User: Which surface of this phage envelope protein does the 77-residue minibinder cover?

Target: MFTLEQLAAAHAKVKTGQDFPRYVQEIKGLGLAYYDFFVTDGHSEYVARSGEMIAAPAKYASKTIAAEPKAEALRHTIAIHQQGQTDFMTFCQQAADAGVRYWRTDAVNLACIYVDMAGNEMVNEPIPDAAGYEAL

Starting binder: SAEERMEAALDRIFDILAPHMEEEQRAIARKLYAEKKYEHLLFFFFEFAFFQGKPTDEEADELDELIEEFLEAFPNR

Structure prediction before any mutation:
Amino acid sequence: MFTLEQLAAAHAKVKTGQDFPRYVQEIKGLGLAYYDFFVTDGHSEYVARSGEMIAAPAKYASKTIAAEPKAEALRHTIAIHQQGQTDFMTFCQQAADAGVRYWRTDAVNLACIYVDMAGNEMVNEPIPDAAGYEAL
Amino acid sequence: SAEERMEAALDRIFDILAPHMEEEQRAIARKLYAEKKYEHLLFFFFEFAFFQGKPTDEEADELDELIEEFLEAFPNR
């Protein structure tokens, strides 16, 4: 089971989006299967391959998540954010408006997966093996 | 005391990160601190830095040291 110390240390090493694939490999080495970021209030759930979970607290006041998923709007939202056109809070609001319930960083399958209110995948973005991927 | 050491580390982390926060985020951090939810507050800070804050190299080095200081005082689990 990974510890708070190990997770915090991995987070602190990420300085740019180029560090994100290395971060994903590091948390995978700690035994993490995935973590989910919930758009409604920004809380996160970090889940080990063992099934154990650590929750992080909410990061903002509750947002309304659109009931109808808008995958093309989401793809645009992700693209402009990765280009540096929006800050994180703007990205979260735009993701809520596009119908994202949470996004999952999957350390086993190396993908970032955006999921709608019905539990359906909207967007699946591969995470490069240790290179070239920008963090969201 | 252990509590005082945890609080000192969290105070310094807040000083580093608060200039990058919105007032709502600072209010959340202060509430967690007031409720003595120190582990949750540590997670809040490091997720903030990861998603939003983008500390300088020098700030990131200091944050690494502050994590260690906090965890030395934090009960092992």
């Amino acid at each position: 089971m990974f510890t708070l110390e190990q997770l915090a240390a991995a987070h602190a090493k990420v300085k740019t989006g180029q560090d994100f694939p290395r971060y994903v490999q590091e948390i995978k080495g700690l035994g993490l299967a995935y973590y989910d970021f919930f758009v409604t209030d920004g809380h996160s759930e970090y889940v080990a391959r063992s099934g154990e979970m650590i929750a992080a607290p909410a990061k903002y006041a509750s947002k309304t998540i659109a009931a109808e998923p808008k995958a093309e709007a989401l793809r645009h939202t992700i693209a402009i954010h990765q280009q540096g056109q929006t800050d994180f809070m703007t990205f979260c609001q735009q993701a809520a408006d596009a119908g994202v319930r949470y996004w999952r960083t999957d350390a086993v399958n190396l993908a970032c997966i955006y999921v709608d209110m019905a539990g359906n995948e909207m967007v699946n973005e591969p995470i490069p093996d240790a290179a070239g991927y920008e963090a969201l | 005391s252990a509590e005082e050491r945890m609080e000192a580390a969290l105070d310094r982390i807040f000083d580093i990160l608060a200039p990058h926060m919105e007032e709502e985020q600072r209010a959340i951090a202060r509430k967690l601190y007031a409720e003595k939810k120190y582990e949750h507050l540590l997670f809040f800070f490091f997720e903030f830095a990861f998603f939003q804050g983008k500390p300088t190299d020098e700030e990131a080095d200091e944050l690494d040291e502050l994590i260690e200081e906090f965890l030395e005082a934090f009960p092992n689990r």

Model: It covers the target's N-terminal helix, neighbouring strands, the loop from P57 to A61 and a patch around F88. All structures and binding effects here are predictions from computer-modelled interfaces, not measurements. Each variant edits the binder and is compared with the baseline, the best design so far.

User: Is D61→E/D64→G enhancing, neutral or detrimental for affinity?

Model: Neutral, by prediction, so the baseline stays. In binder helix 4, D61 only grazes target K15, and D64 target A12. Neither replacement holds a steady contact, so there seems little to lose.

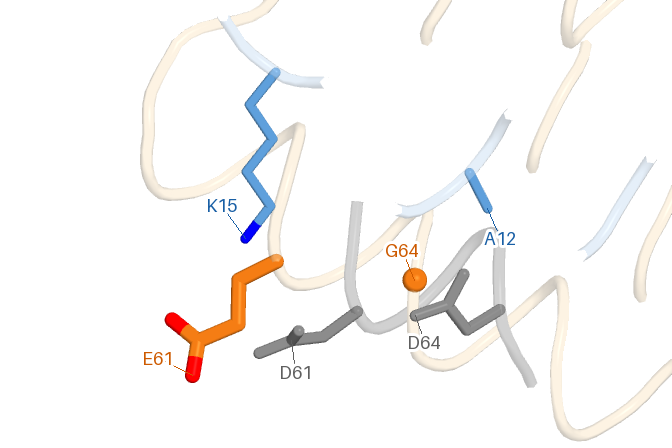
D61→E/D64→G near target A12 and K15, with old side chains gray, new ones orange and target residues blue. These views use one predicted model apiece and draw its polar contacts as dashes; the text counts only contacts that most of the models share.

User: Does F43→L/F74→D bind less well than the baseline?

Model: No, it is predicted to bind far better, and becomes the baseline. In helix 3, F43 lies against target L4, L7, I54 and A56, whereas L43 meets L7, A8 and A56. Binder E47 also gains target H11, and binder I67 gains target A9. The loop residue F74 has no steady contact, and D74 sits near the like-charged target E5. The smaller leucine may let the helices settle closer, but neither edit is tested alone.

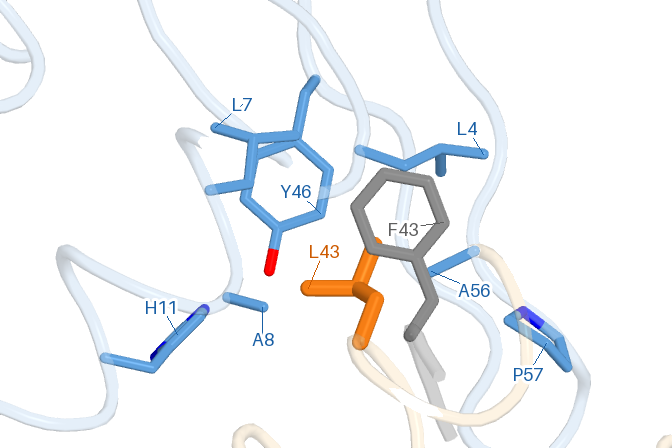
F43→L among target L4, L7, A8 and A56.

User: Where does F46→Q land relative to the baseline?

Model: Below it in the predictions. F46, in helix 3, covers target A8 and A12, while glutamine reaches only A8, and several neighbouring contacts slip. A polar amide probably covers these small nonpolar residues less well than a ring.

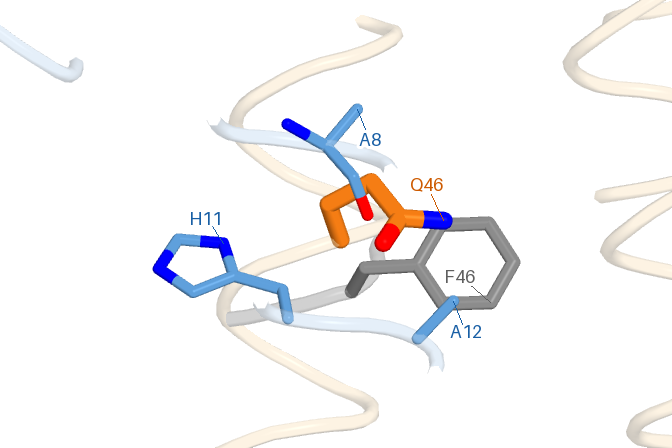
F46→Q beside target A8, H11 and A12.

User: If built, would E24→F/H40→I beat the baseline?

Model: Probably not; it is expected to fall far short. E24, in helix 2, touches target Y60 and hydrogen-bonds to the A61 backbone. Phenylalanine lies along target K59 to A61 but cannot make that bond. In helix 3, H40 touches target L4 and P57, and isoleucine keeps only P57. Either edit could be responsible.

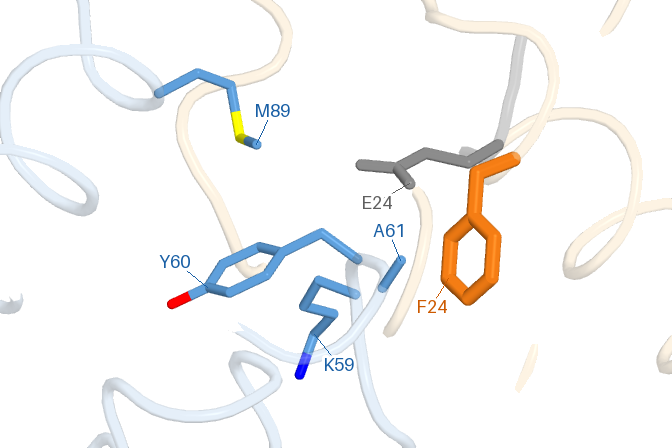
E24→F beside target K59, Y60 and A61.

User: Does I28→T/L42→I improve or worsen binding?

Model: It greatly worsens predicted binding. I28, in helix 2, rests on target K59 and Y60, while the smaller, polar threonine holds neither. L42, in helix 3, meets target E5 and A8, and isoleucine retains only A8. Both edits thin the packing, so their shares are unclear.

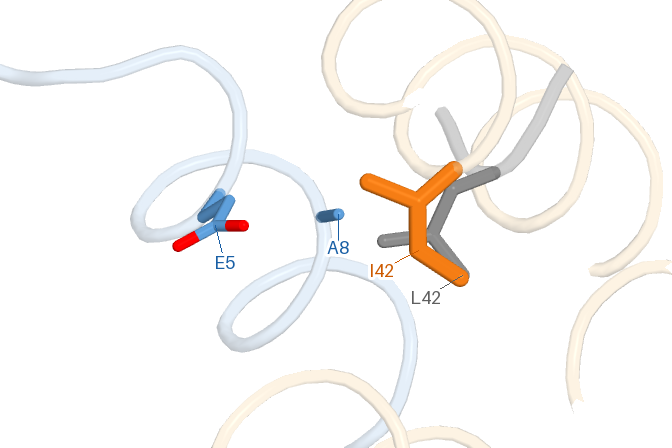
L42→I beside target E5 and A8.

User: How would you classify the effect of F44→R on affinity?

Model: Strongly detrimental, as computed. F44, in helix 3, leans on target K59. The arginine variant has no reliable modelled pose, so its contacts are unknown, though a positive charge beside that lysine is plausibly unfavorable.

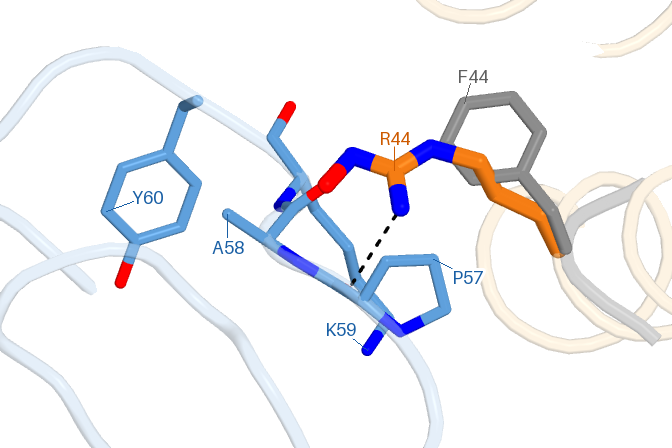
F44→R near target P57 to Y60.

User: Does A60→H/I67→L bind less well than the baseline?

Model: No, its predicted binding is better, and both helix 4 edits carry forward. A60 hardly reaches target K15, whereas the longer histidine packs against it. I67 touches target A8 and A9, leucine only A9, and binder Q52 loses target M89. The added reach may outweigh those losses, but the edits are not separated.

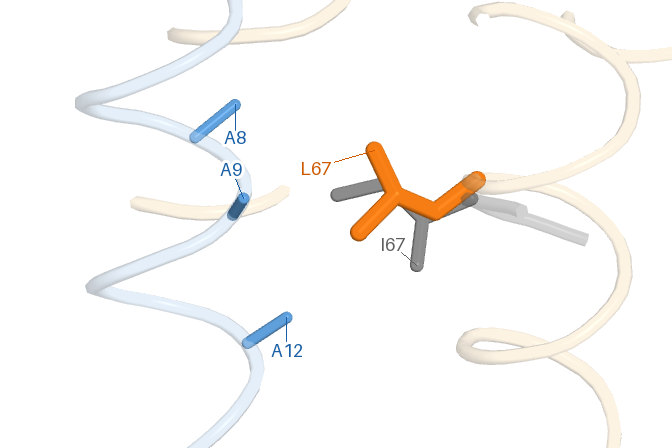
I67→L beside target A8, A9 and A12.

User: Where does L32→R land against this baseline?

Model: Below it, by prediction. Both side chains reach from helix 2 to target P57. Binder K54 gains a salt bridge to target D87, but binder L43, F44 and F51 lose target A56, P57 and K59, respectively. A long, charged residue here may unsettle the nearby nonpolar packing.

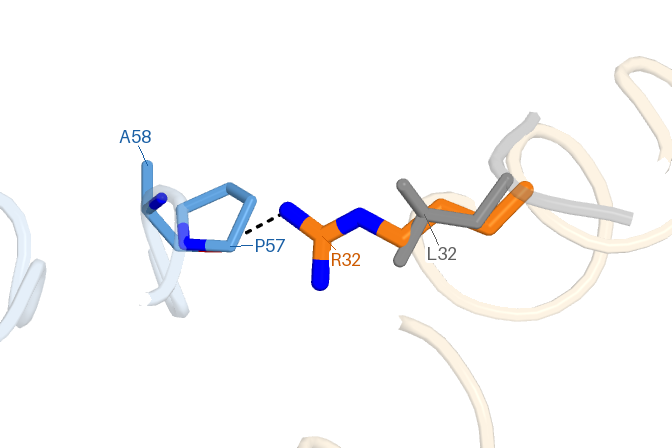
L32→R beside target P57 and A58.

User: Assuming F50→I were built, would it beat the baseline?

Model: Probably not; weaker binding is expected. F50, in helix 3, touches target H11, V14, F20 and Y23. Isoleucine keeps only H11 and V14, apparently giving up the aromatic contacts without adding an interaction of its own. Elsewhere, binder Q25 gains a hydrogen bond to the target K59 backbone, while binder F44 and F51 lose some packing.

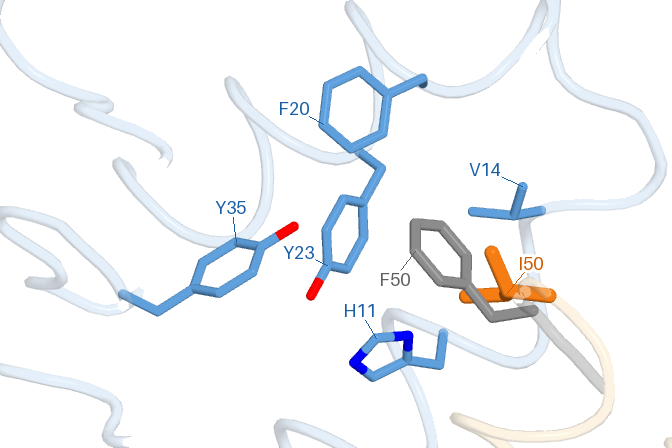
F50→I among target H11, V14, F20 and Y23.

User: Can you tell me whether F50→L improves or worsens binding?

Model: It worsens modelled binding. Leucine likewise keeps target H11 and V14 and loses F20 and Y23, although binder Q52 regains target M89. Being hydrophobic is apparently not enough at this position.

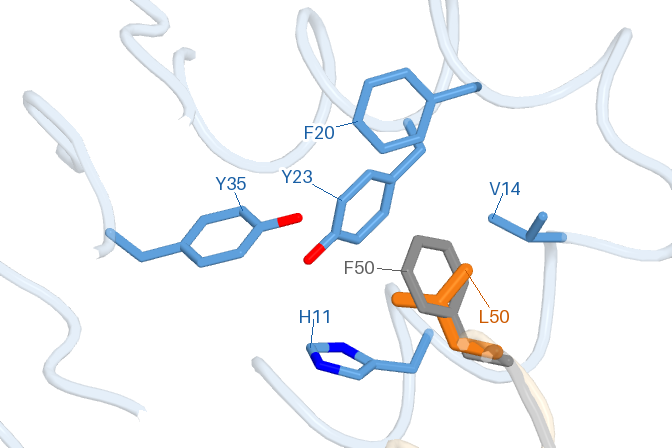
F50→L among target H11, V14, F20 and Y23.

User: Is F51→W enhancing, neutral or detrimental?

Model: Neutral for predicted affinity, so F51 stays. From helix 3, phenylalanine contacts target F37, K59 and F88, while tryptophan contacts Y35 and F88. This aromatic patch seems to accept either ring.

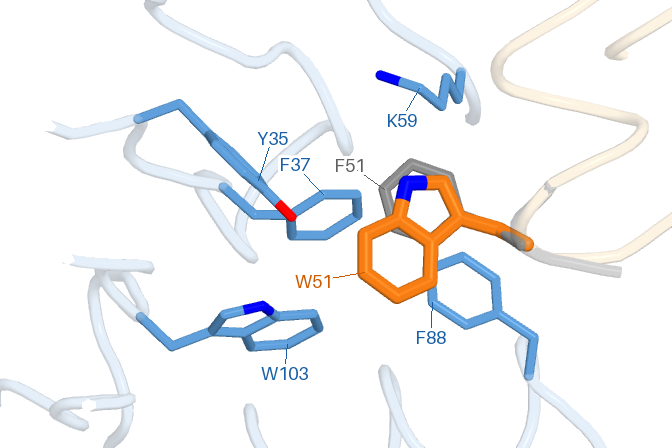
F51→W among target Y35, F37, K59 and F88.

User: Does I28→W bind less well than the baseline?

Model: Yes, far less well in the predictions. Tryptophan touches target A58 instead of K59 and Y60, and binder H40 loses target P57. Together with the threonine-containing variant, this suggests that a medium-sized nonpolar side chain fits this loop best.

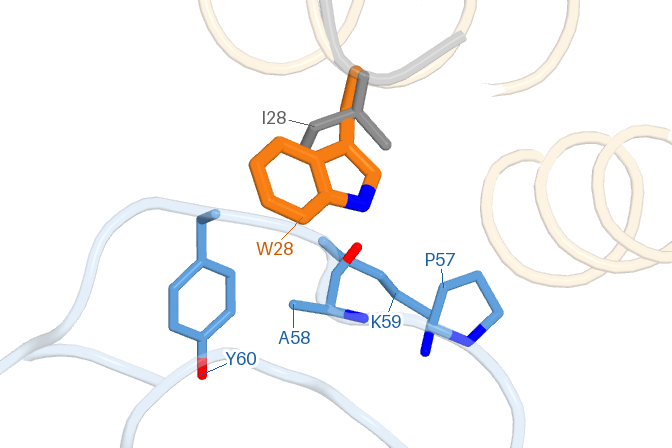
I28→W beside target P57 to Y60.

User: Where does E24→F/E39→Y land?

Model: Far below the baseline, as computed. F24 keeps target Y60 and adds A61. In helix 3, Y39 keeps target L4 and E5 while removing a like-charge pairing with E5, and binder R77 gains a salt bridge there. However, binder H40, L42 and L43 each lose a contact. These mixed changes don't explain so large a drop. Both variants containing E24→F fare badly, but neither isolates it.

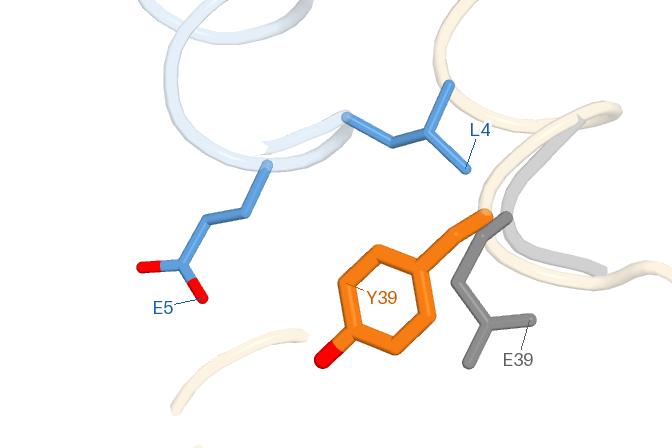
E39→Y beside target L4 and E5.

User: If built, would F50→D beat the baseline?

Model: Most likely, yes; it is predicted to bind better and becomes the baseline. Aspartate loses target F20 and Y23 and keeps H11 and V14, just as isoleucine and leucine do, but it also hydrogen-bonds to H11. That polar partnership plausibly makes the difference. Binder Q25 and E47 gain hydrogen bonds to the target's K59 backbone and S44, respectively, and binder F51 now touches target H11.

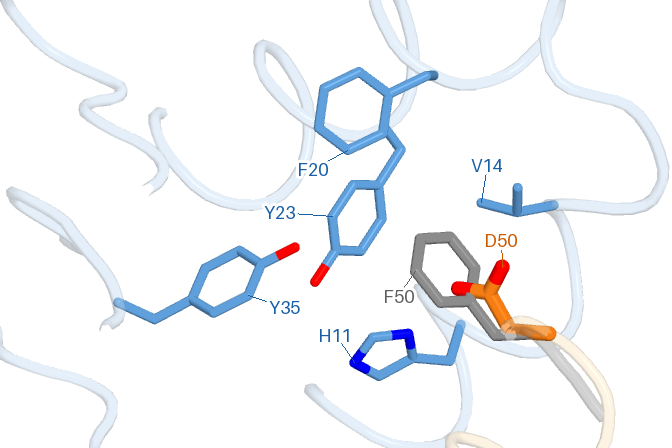
F50→D among target H11, V14, F20 and Y23.

User: Does E22→S improve or worsen binding?

Model: Neither; it looks neutral in the predictions and is not kept. E22, in a binder loop, only brushes target M89, and serine has no lasting contact. Binder Q52 gains target F88 and M89, perhaps offsetting the loss of two polar links, from binder E47 to target S44 and binder D64 to target K15.

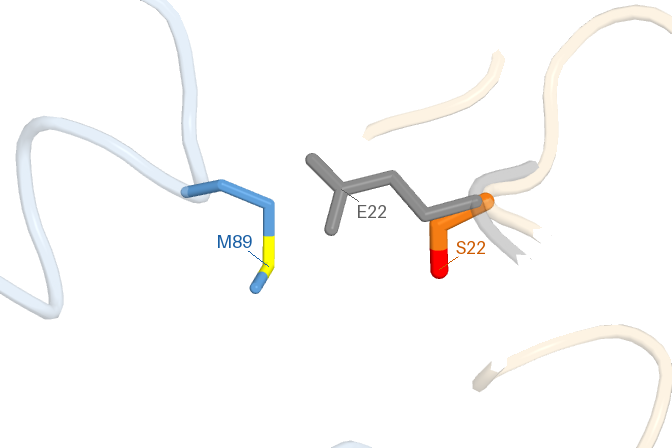
E22→S near target M89.

User: How would you classify E47→Q?

Model: Detrimental to predicted affinity. E47, in helix 3, hydrogen-bonds to target S44 and Y46 and forms a salt bridge with K59. Glutamine hydrogen-bonds to target H11, Y46 and K59 but cannot form the bridge, and binder Q25 loses its backbone bond. As the two side chains are similar in size, the charge probably matters.

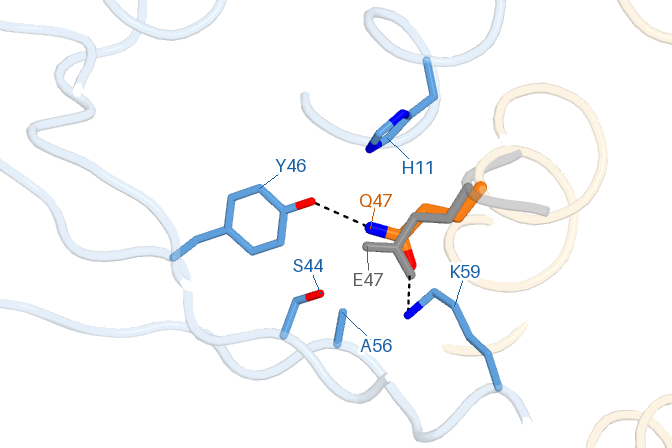
E47→Q among target H11, S44, Y46 and K59.

User: Which design comes out best, and what does this target want from a binder?

Model: The best carries F43→L/F50→D/A60→H/I67→L/F74→D. It has a confidently modelled interface and is predicted to bind far better than the start.

Its sequence: SAEERMEAALDRIFDILAPHMEEEQRAIARKLYAEKKYEHLLLFFFEFADFQGKPTDEEHDELDELLEEFLEADPNR

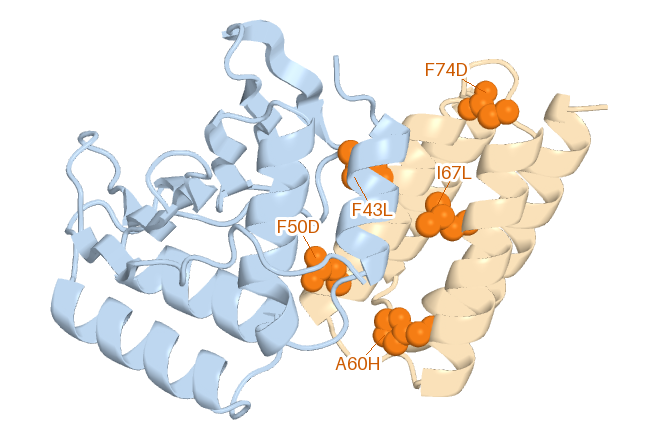
The final complex, with the target pale blue, the binder pale orange and side chains that differ from the start as orange spheres.

Binder helix 3 carries most of the interface. There the predictions favor nonpolar L43 and F46 against the target's N-terminal helix, F44 against target P57 and K59, and an aromatic ring at 51 near target F88. They also favor two acidic residues, E47 for target S44, Y46 and K59, and D50 for target H11.

On the flanks, they favor medium-sized nonpolar side chains at binder 28 and 32 along the target loop. Binder E24, H60 and L67 are also favored, though that evidence, like that for L43, comes from paired edits. The predictions weigh against arginine at binder 32 or 44, tryptophan at 28, glutamine at 46 or 47, and isoleucine or leucine at 50.